# Nanobody variants against a Chloroflexota monooxygenase

The target is an antibiotic biosynthesis monooxygenase from Chloroflexota.

Target sequence: MEVVMYIFQVHHYIKPESVEAYKSATLENALKTRLEPGVLRFEFFQDTADPTHFSLFEVYADMAARDAHLETEHFLKWKDVYLATQARKGEGHEFIAIYPEEGEWKKV

Starting nanobody, numbered sequentially along its chain: QLQLVESGGGLVQAGGSMRLSCAASGTISSAIIGWHRQAPGKQRELVAKIGNGVTVYDDSVKGRFTISRDNTKNTVYLQMNSLKVEDTAVYYCAAEVFGPREDEYWGQGTQVTVSS

Modelled complex:
């Protein structure tokens, strides 16, 4: 059984008045999250057609790396800001790598 | 799998107080925990949420209800004061877990009945 890379895309929907607070907190979280040893990608996007809609693309070396991320101080701090700024519950989807194949992904 | 069990519901006179508890079968420190309620014939609605230290309340309960958590006991509480007949509902605990699929877990609910 191979170690399975964890690939995750999430969508967040933010109150219009809270967009700047959310962006600032999420950028801070992203910068620290990229320093975690098992995090291969942590990329943060804003929808050009809807400035209250954001997406993150996250790739972890394995599930244990994702579990470790959820215990960090920067995640827990971000979580409180997200709770205060979300307009509604986010959506998440998991993926497997077809191209590039698992094993070709390198930490950036 | 996380399991949530509510307790503390029952009958209370209008103007009274009641405290609900939600016990989790595992650690909830990374979760957003909320209380929701469903009155007869109505849709389920959010009452309160708690993260690590931030709380959010529906406007109808602000100043009357207080959500809190004790991570050492894996338990979340809803203190309900100045209860009104319109607070009558089944109250549900829900956990939004930042796990592999961002799963959401729900308790079975506890009945709160406020009599005039």

All structures and binding effects described here are computed predictions, not experimental measurements.

## Round 1: S29→R

Binder S29, in CDR1, hydrogen-bonds through its backbone to target K79. If S29→R is engineered into this binder, the target is predicted to find it a tighter partner.

R29 keeps the backbone bond and adds no contact of its own, while binder E104 gains a salt bridge with target K89. The benefit may therefore be indirect. The mutation becomes part of the parent sequence, the best design so far and the basis for the next variant.

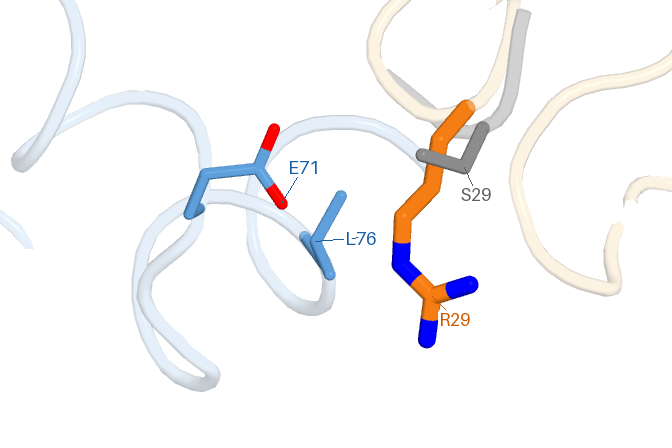
S29→R beside target E71 and L76, with the old side chain in gray, the new one in orange and target residues in blue. Here and below, any dashes link polar atoms that lie close in one sampled model; some don't hold up in repeat predictions, and the text doesn't count them.

## Round 2: N52→S/V54→Y

Both CDR2 residues make backbone hydrogen bonds to target D80, and V54 also rests against target D80 and L83. In the N52→S/V54→Y variant, the binder's modelled hold on the target is stronger.

Both backbone bonds persist. S52 now touches target L76 and hydrogen-bonds to its backbone, while Y54 extends the packing to target A84. CDR3 contacts also shift, with binder P100 leaving target M63 for F8 and E94. A small polar residue and a broad ring plausibly fit the target helix more closely, although this round cannot separate their contributions. Both are carried forward.

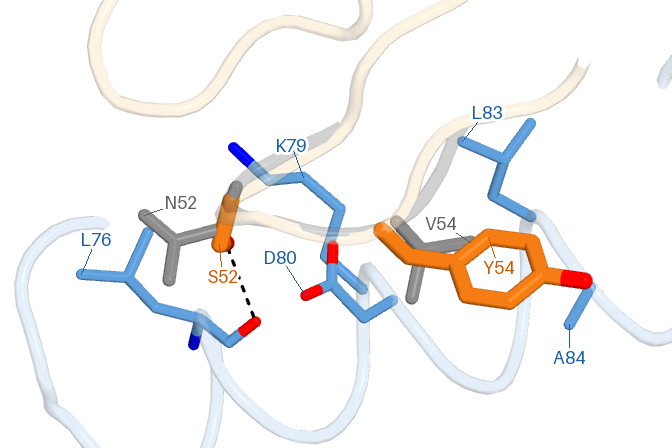
N52→S/V54→Y with target L76, K79, D80, L83 and A84.

## Round 3: G53→A

Binder G53, in CDR2, contributes another backbone hydrogen bond to target D80. Taken on its own, G53→A is predicted to disfavor binding strongly.

The variant cannot be placed reliably on the target. Glycine may allow a backbone turn or a close approach to D80 that even a methyl group obstructs. The parent sequence keeps G53.

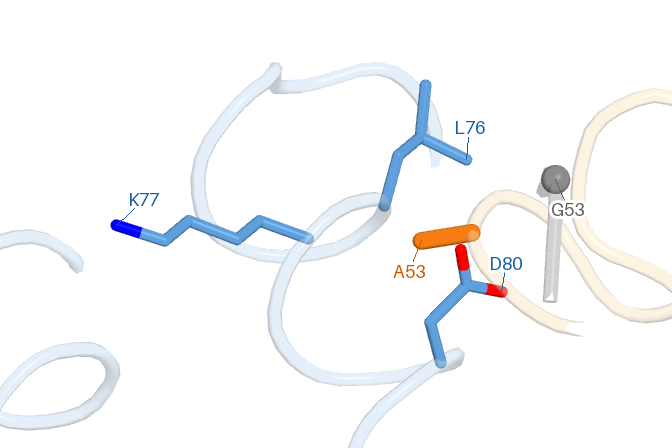
G53→A laid onto the earlier design's pose, near target L76, K77 and D80.

## Round 4: G99→M

Binder G99, in CDR3, only grazes target R66. For the G99→M variant, the interface is expected to bind far worse.

No dependable bound arrangement emerges, and the sparse contacts of glycine do not explain so large a loss. Methionine is not adopted.

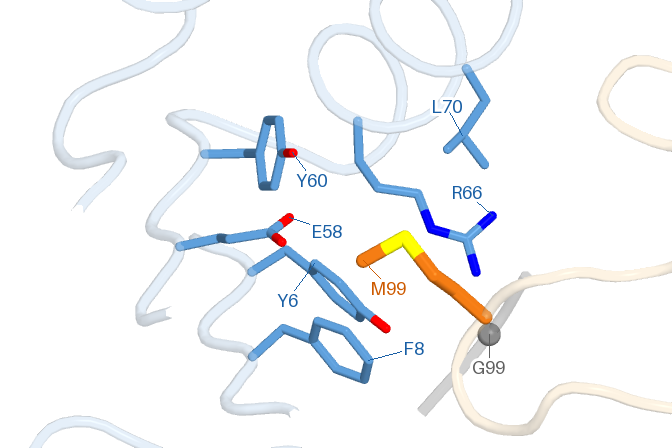
G99→M among target Y6, F8, E58, Y60, R66 and L70.

## Round 5: P100→L

Binder P100, in CDR3, lies against target F8 and E94 and forms backbone-to-backbone hydrogen bonds with target G92 and H93. Relative to the parent sequence, P100→L is predicted to disfavor complex formation sharply.

The binding geometry becomes uncertain. Proline restricts its own backbone and may hold the loop in register with the target strand, a role that leucine would fill poorly despite being hydrophobic. P100 stays.

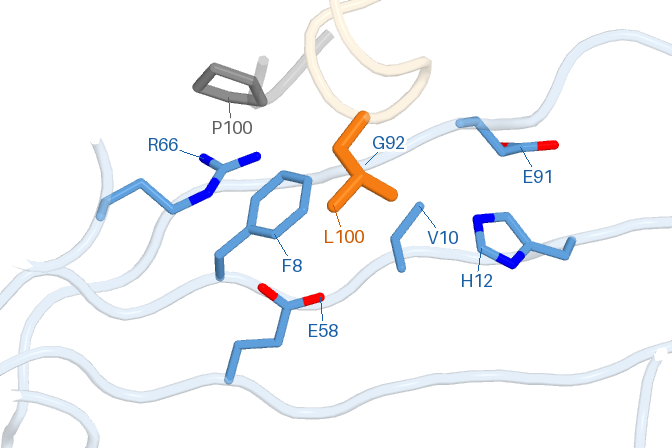
P100→L superimposed on the earlier design's pose, with target F8, V10, H12, E58, R66, E91 and G92.

## Round 6: G99→E

This mutation puts an acid in place of binder G99, which makes marginal contact with target R66. With G99→E built in, the target is expected to find the binder a much looser partner.

The model settles on no convincing complex. Glutamate could in principle pair with the arginine, but proximity alone does not ensure a salt bridge, and the contacts leave the loss unexplained. The parent sequence is unchanged.

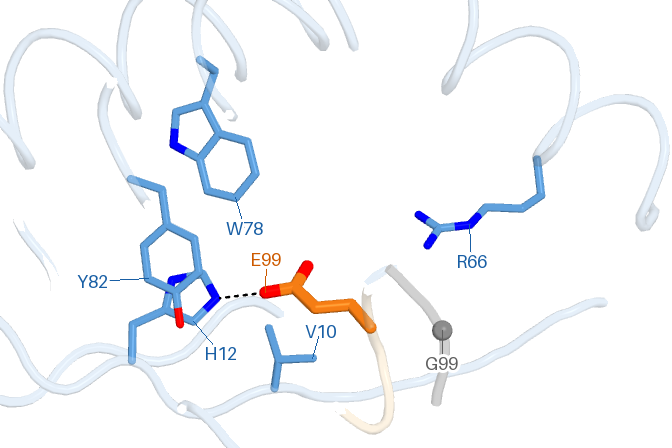
G99→E with target V10, H12, R66, W78 and Y82.

## Round 7: E104→Y

Binder E104, in CDR3, sits against target K89 and forms a salt bridge with it. In the E104→Y variant, the binder's predicted hold is far weaker.

No reliable pose is obtained. Tyrosine can lie along a lysine side chain but offers no opposing charge, so loss of the salt bridge is a likely cause. E104 is retained.

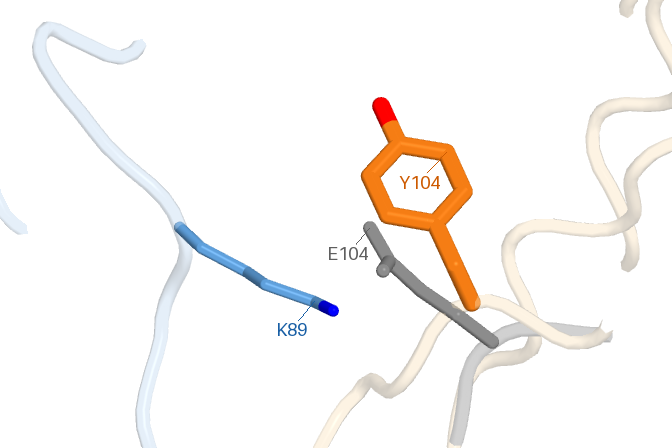
E104→Y next to target K89.

## Round 8: G99→T/E104→Q

In the parent sequence, G99 brushes target R66 and E104 pairs with target K89. Taken together, G99→T/E104→Q appears in the prediction to disfavor binding heavily.

The complex is too uncertain for contacts to be assigned. Glutamine preserves the shape of glutamate without its charge, so the result is compatible with a need for the salt bridge, but threonine at 99 could equally be responsible. Neither mutation is kept.

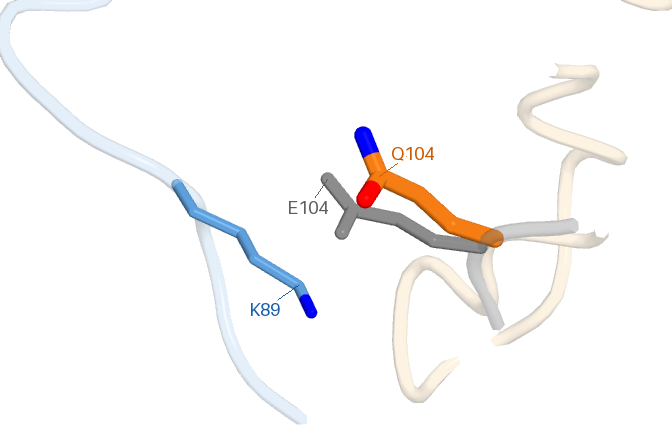
The E104→Q mutation beside target K89.

## Round 9: V56→I

Binder V56, in CDR2, makes a hydrophobic contact with target L83. For the V56→I variant, the modelled interface binds better.

I56 touches the same leucine. Elsewhere, binder R29 gains a salt bridge with target E71, and binder E104 loses its packing against target K89. The extra carbon may improve the fit against L83, though the gain could also reflect the distant charge pair. I56 enters the parent sequence.

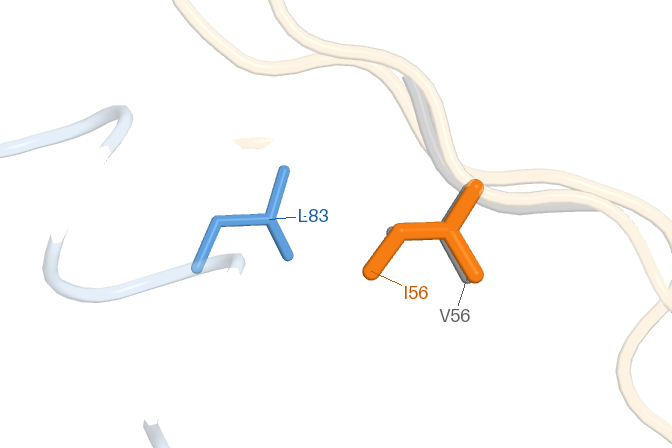
V56→I against target L83.

## Round 10: R101→Y

Binder R101, in CDR3, forms a salt bridge with target E94. Relative to the parent sequence, R101→Y is computed to make complex formation much less favorable.

The variant has no well-defined position on the target. A neutral ring cannot replace the charge pairing, which probably helps secure CDR3 to this strand. R101 remains.

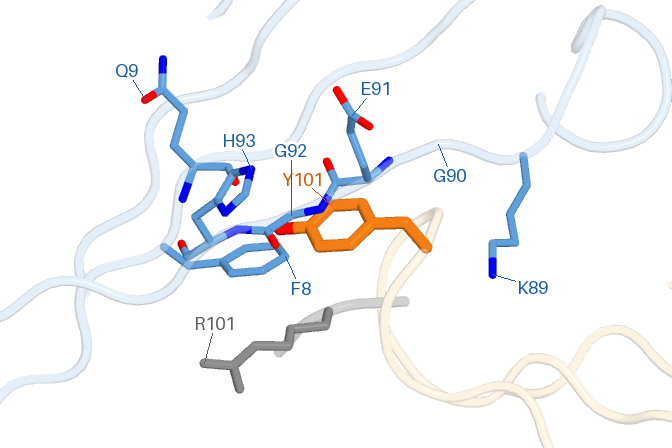
R101→Y laid onto the earlier design's pose, with target F8, Q9 and K89 through H93.

## Round 11: G99→K

Binder G99 now lies just within reach of target Y6, F8 and R66. If G99→K is introduced, the target is predicted to find the binder a tighter partner.

K99 only grazes target Y6, so direct contacts do not account for the gain. Methionine and glutamate both fare far worse, which suggests that positive charge matters more than length, perhaps because of acidic target residues such as E94. Those variants lack I56, however, so the comparison is imperfect. K99 is carried forward.

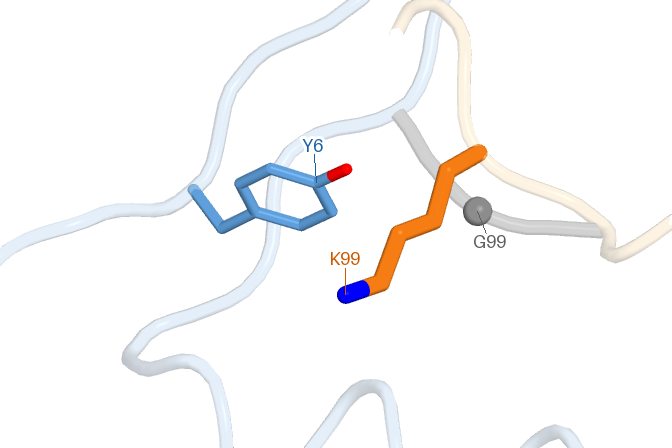
G99→K near target Y6.

## Round 12: S30→K/S52→R

Binder S30 touches target L70 and bonds through its backbone to target K79. Binder S52 hydrogen-bonds to the backbone of target L76 and, through its own backbone, to target D80. In the S30→K/S52→R variant, the binder's computed hold is far weaker.

No trustworthy complex results. Both serines sit close to the target, where long cationic side chains may crowd the surface or repel K79. Either mutation could be responsible, and both serines stay.

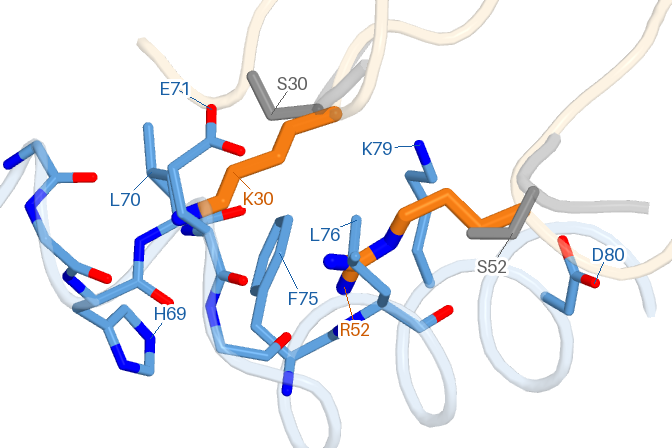
S30→K/S52→R superimposed on the earlier design's pose, with target residues including L70, E71, F75, L76, K79 and D80.

## Round 13: Y54→D

Binder Y54 covers target D80, L83 and A84 and makes a backbone hydrogen bond to D80. Taken on its own, Y54→D is predicted to disfavor binding.

D54 keeps the bond and the contact with D80 but no longer reaches L83 or A84. Binder K49 now touches target L83, and binder R29 loses contact with target L76. Reduced packing probably contributes, as may repulsion between the new aspartate and D80. Y54 is retained.

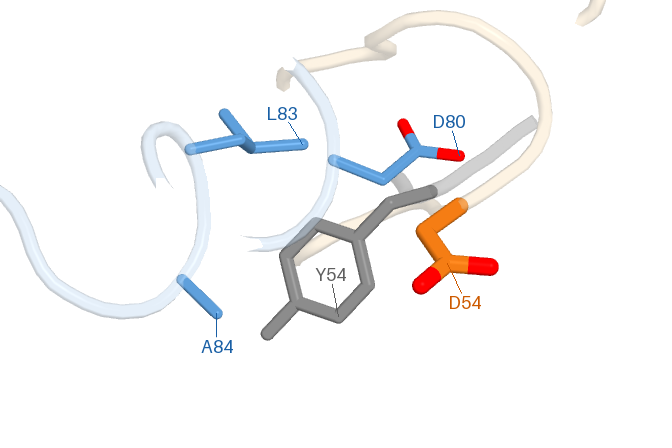
Y54→D with target D80, L83 and A84.

## Round 14: I32→E

Binder I32, in CDR1, rests against target K79 and L83. For the I32→E variant, the interface is predicted to bind much worse.

The binder's placement becomes unreliable. Although glutamate might seem a partner for lysine, this site probably presents the hydrocarbon portion of K79 alongside the leucine, where burying a charge is costly. The parent sequence keeps I32.

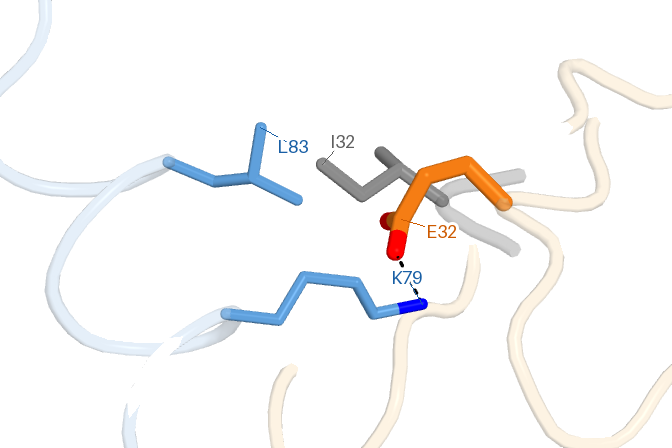
I32→E beside target K79 and L83.

## Round 15: S30→A/Y54→A

Binder S30 contacts target L70, and binder Y54 spans target D80, L83 and A84. Their backbones bond to target K79 and D80, respectively. Relative to the parent sequence, S30→A/Y54→A seems in the model to disfavor complex formation.

Both backbone bonds survive, but A30 loses L70 and A54 touches only D80. Binder K49 picks up a contact with L83. The smaller contact surface is a likely cause, though this pair alone cannot show which position matters. Neither mutation is adopted.

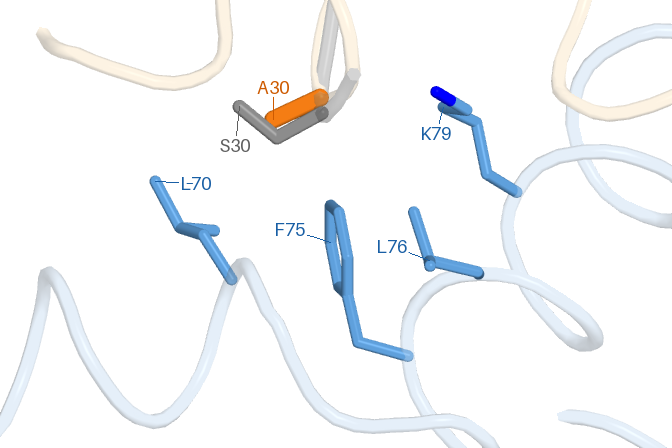
The S30→A mutation with target L70, F75, L76 and K79.

## Round 16: A31→D/G51→D

Binder A31, in CDR1, makes a backbone hydrogen bond to target K79, while binder G51, in CDR2, lightly contacts target K79, D80 and L83. If A31→D/G51→D is engineered in, the target is expected to find the binder a far looser partner.

No credible bound pose is found. The carboxylates may be hard to accommodate so close to the helix, and D51 could also repel target D80, but their effects are not separated. The parent sequence is unchanged.

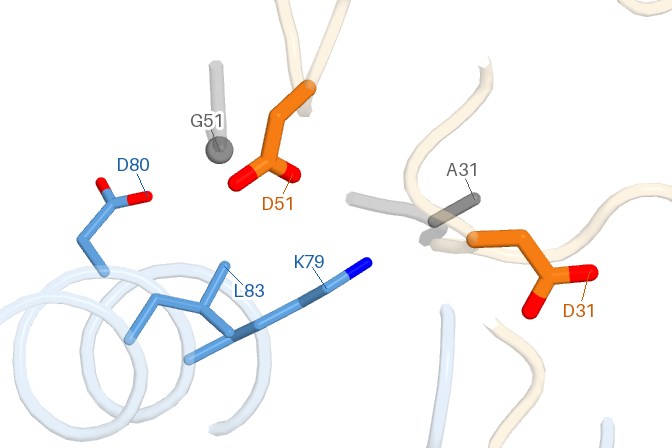
A31→D/G51→D with target K79, D80 and L83.

## Round 17: Y54→A

Here alanine replaces only binder Y54, which lies across target D80, L83 and A84. In the Y54→A variant, the binder's predicted hold is weaker.

A54 keeps its backbone bond and packing with D80 but loses L83 and A84. As with aspartate, binder K49 gains target L83 and binder R29 loses target L76. A neutral and an acidic replacement thus both fall short, which points to the reach of the ring as the useful feature. This mutation could also account for round 15 without any effect of S30→A. Y54 stays.

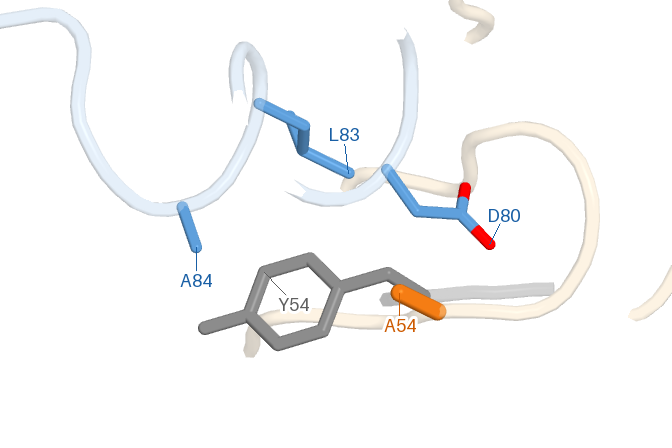
Y54→A beside target D80, L83 and A84.

## Round 18: I56→V

Binder I56 contacts target L83, and this mutation restores the starting valine. Taken on its own, I56→V appears roughly binding-neutral in the prediction.

V56 still touches L83, and binder K49 joins it there, possibly compensating for the smaller side chain. The advantage of isoleucine in round 9 may therefore depend on the surrounding sequence. The parent sequence keeps I56.

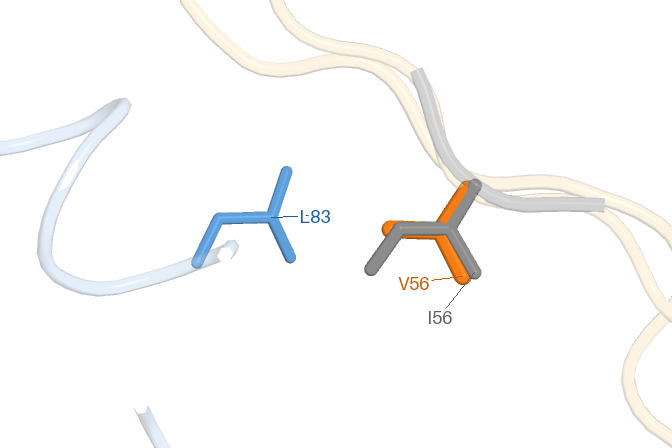
I56→V against target L83.

## Final design and interface preferences

The best design carries S29→R/N52→S/V54→Y/V56→I/G99→K. It is predicted to bind far better than the starting nanobody, and its interface is modelled with confidence.

Final sequence: QLQLVESGGGLVQAGGSMRLSCAASGTIRSAIIGWHRQAPGKQRELVAKIGSGYTIYDDSVKGRFTISRDNTKNTVYLQMNSLKVEDTAVYYCAAEVFKPREDEYWGQGTQVTVSS

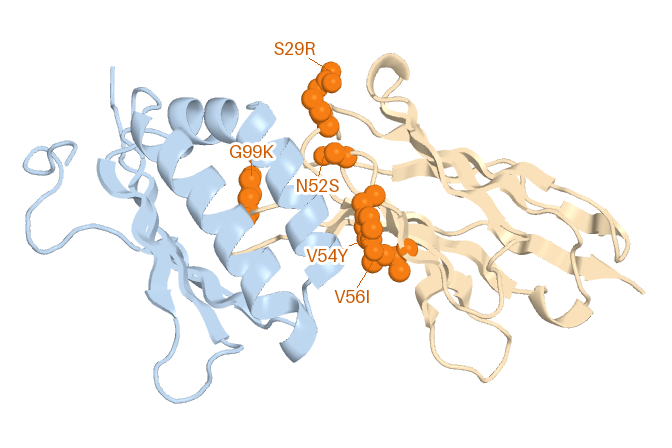
The whole final complex, with the target in pale blue, the binder in pale orange and side chains that differ from the start as orange spheres.

The predictions favor a binder whose backbone approaches the target helix closely, with residues 29 to 31 bonding to target K79 and residues 52 to 54 to target D80. Glycine is preferred at binder position 53. Small residues also appear suitable at 30, 31, 51 and 52, although that evidence comes from paired mutations. Around target L83, the favored binder side chains are hydrophobic: isoleucine at 32, a tyrosine ring at 54, and isoleucine or valine at 56.

In CDR3, the models favor P100 against the target strands. Binder F98 sits among target F75, W78, K79 and Y82 and is a plausible aromatic anchor, though no variant tests it. Complementary charges complete the interface, pairing binder R29 with target E71, binder R101 with target E94, and binder D103 and E104 with target K89. Lysine is favored at binder position 99, without a clear structural explanation.

The predictions argue against an acid at binder position 32, a short side chain at 54, methionine or glutamate at 99, and added charged bulk among the small residues facing the helix. They also favor leaving binder G53, P100 and the charges at 101 and 104 intact.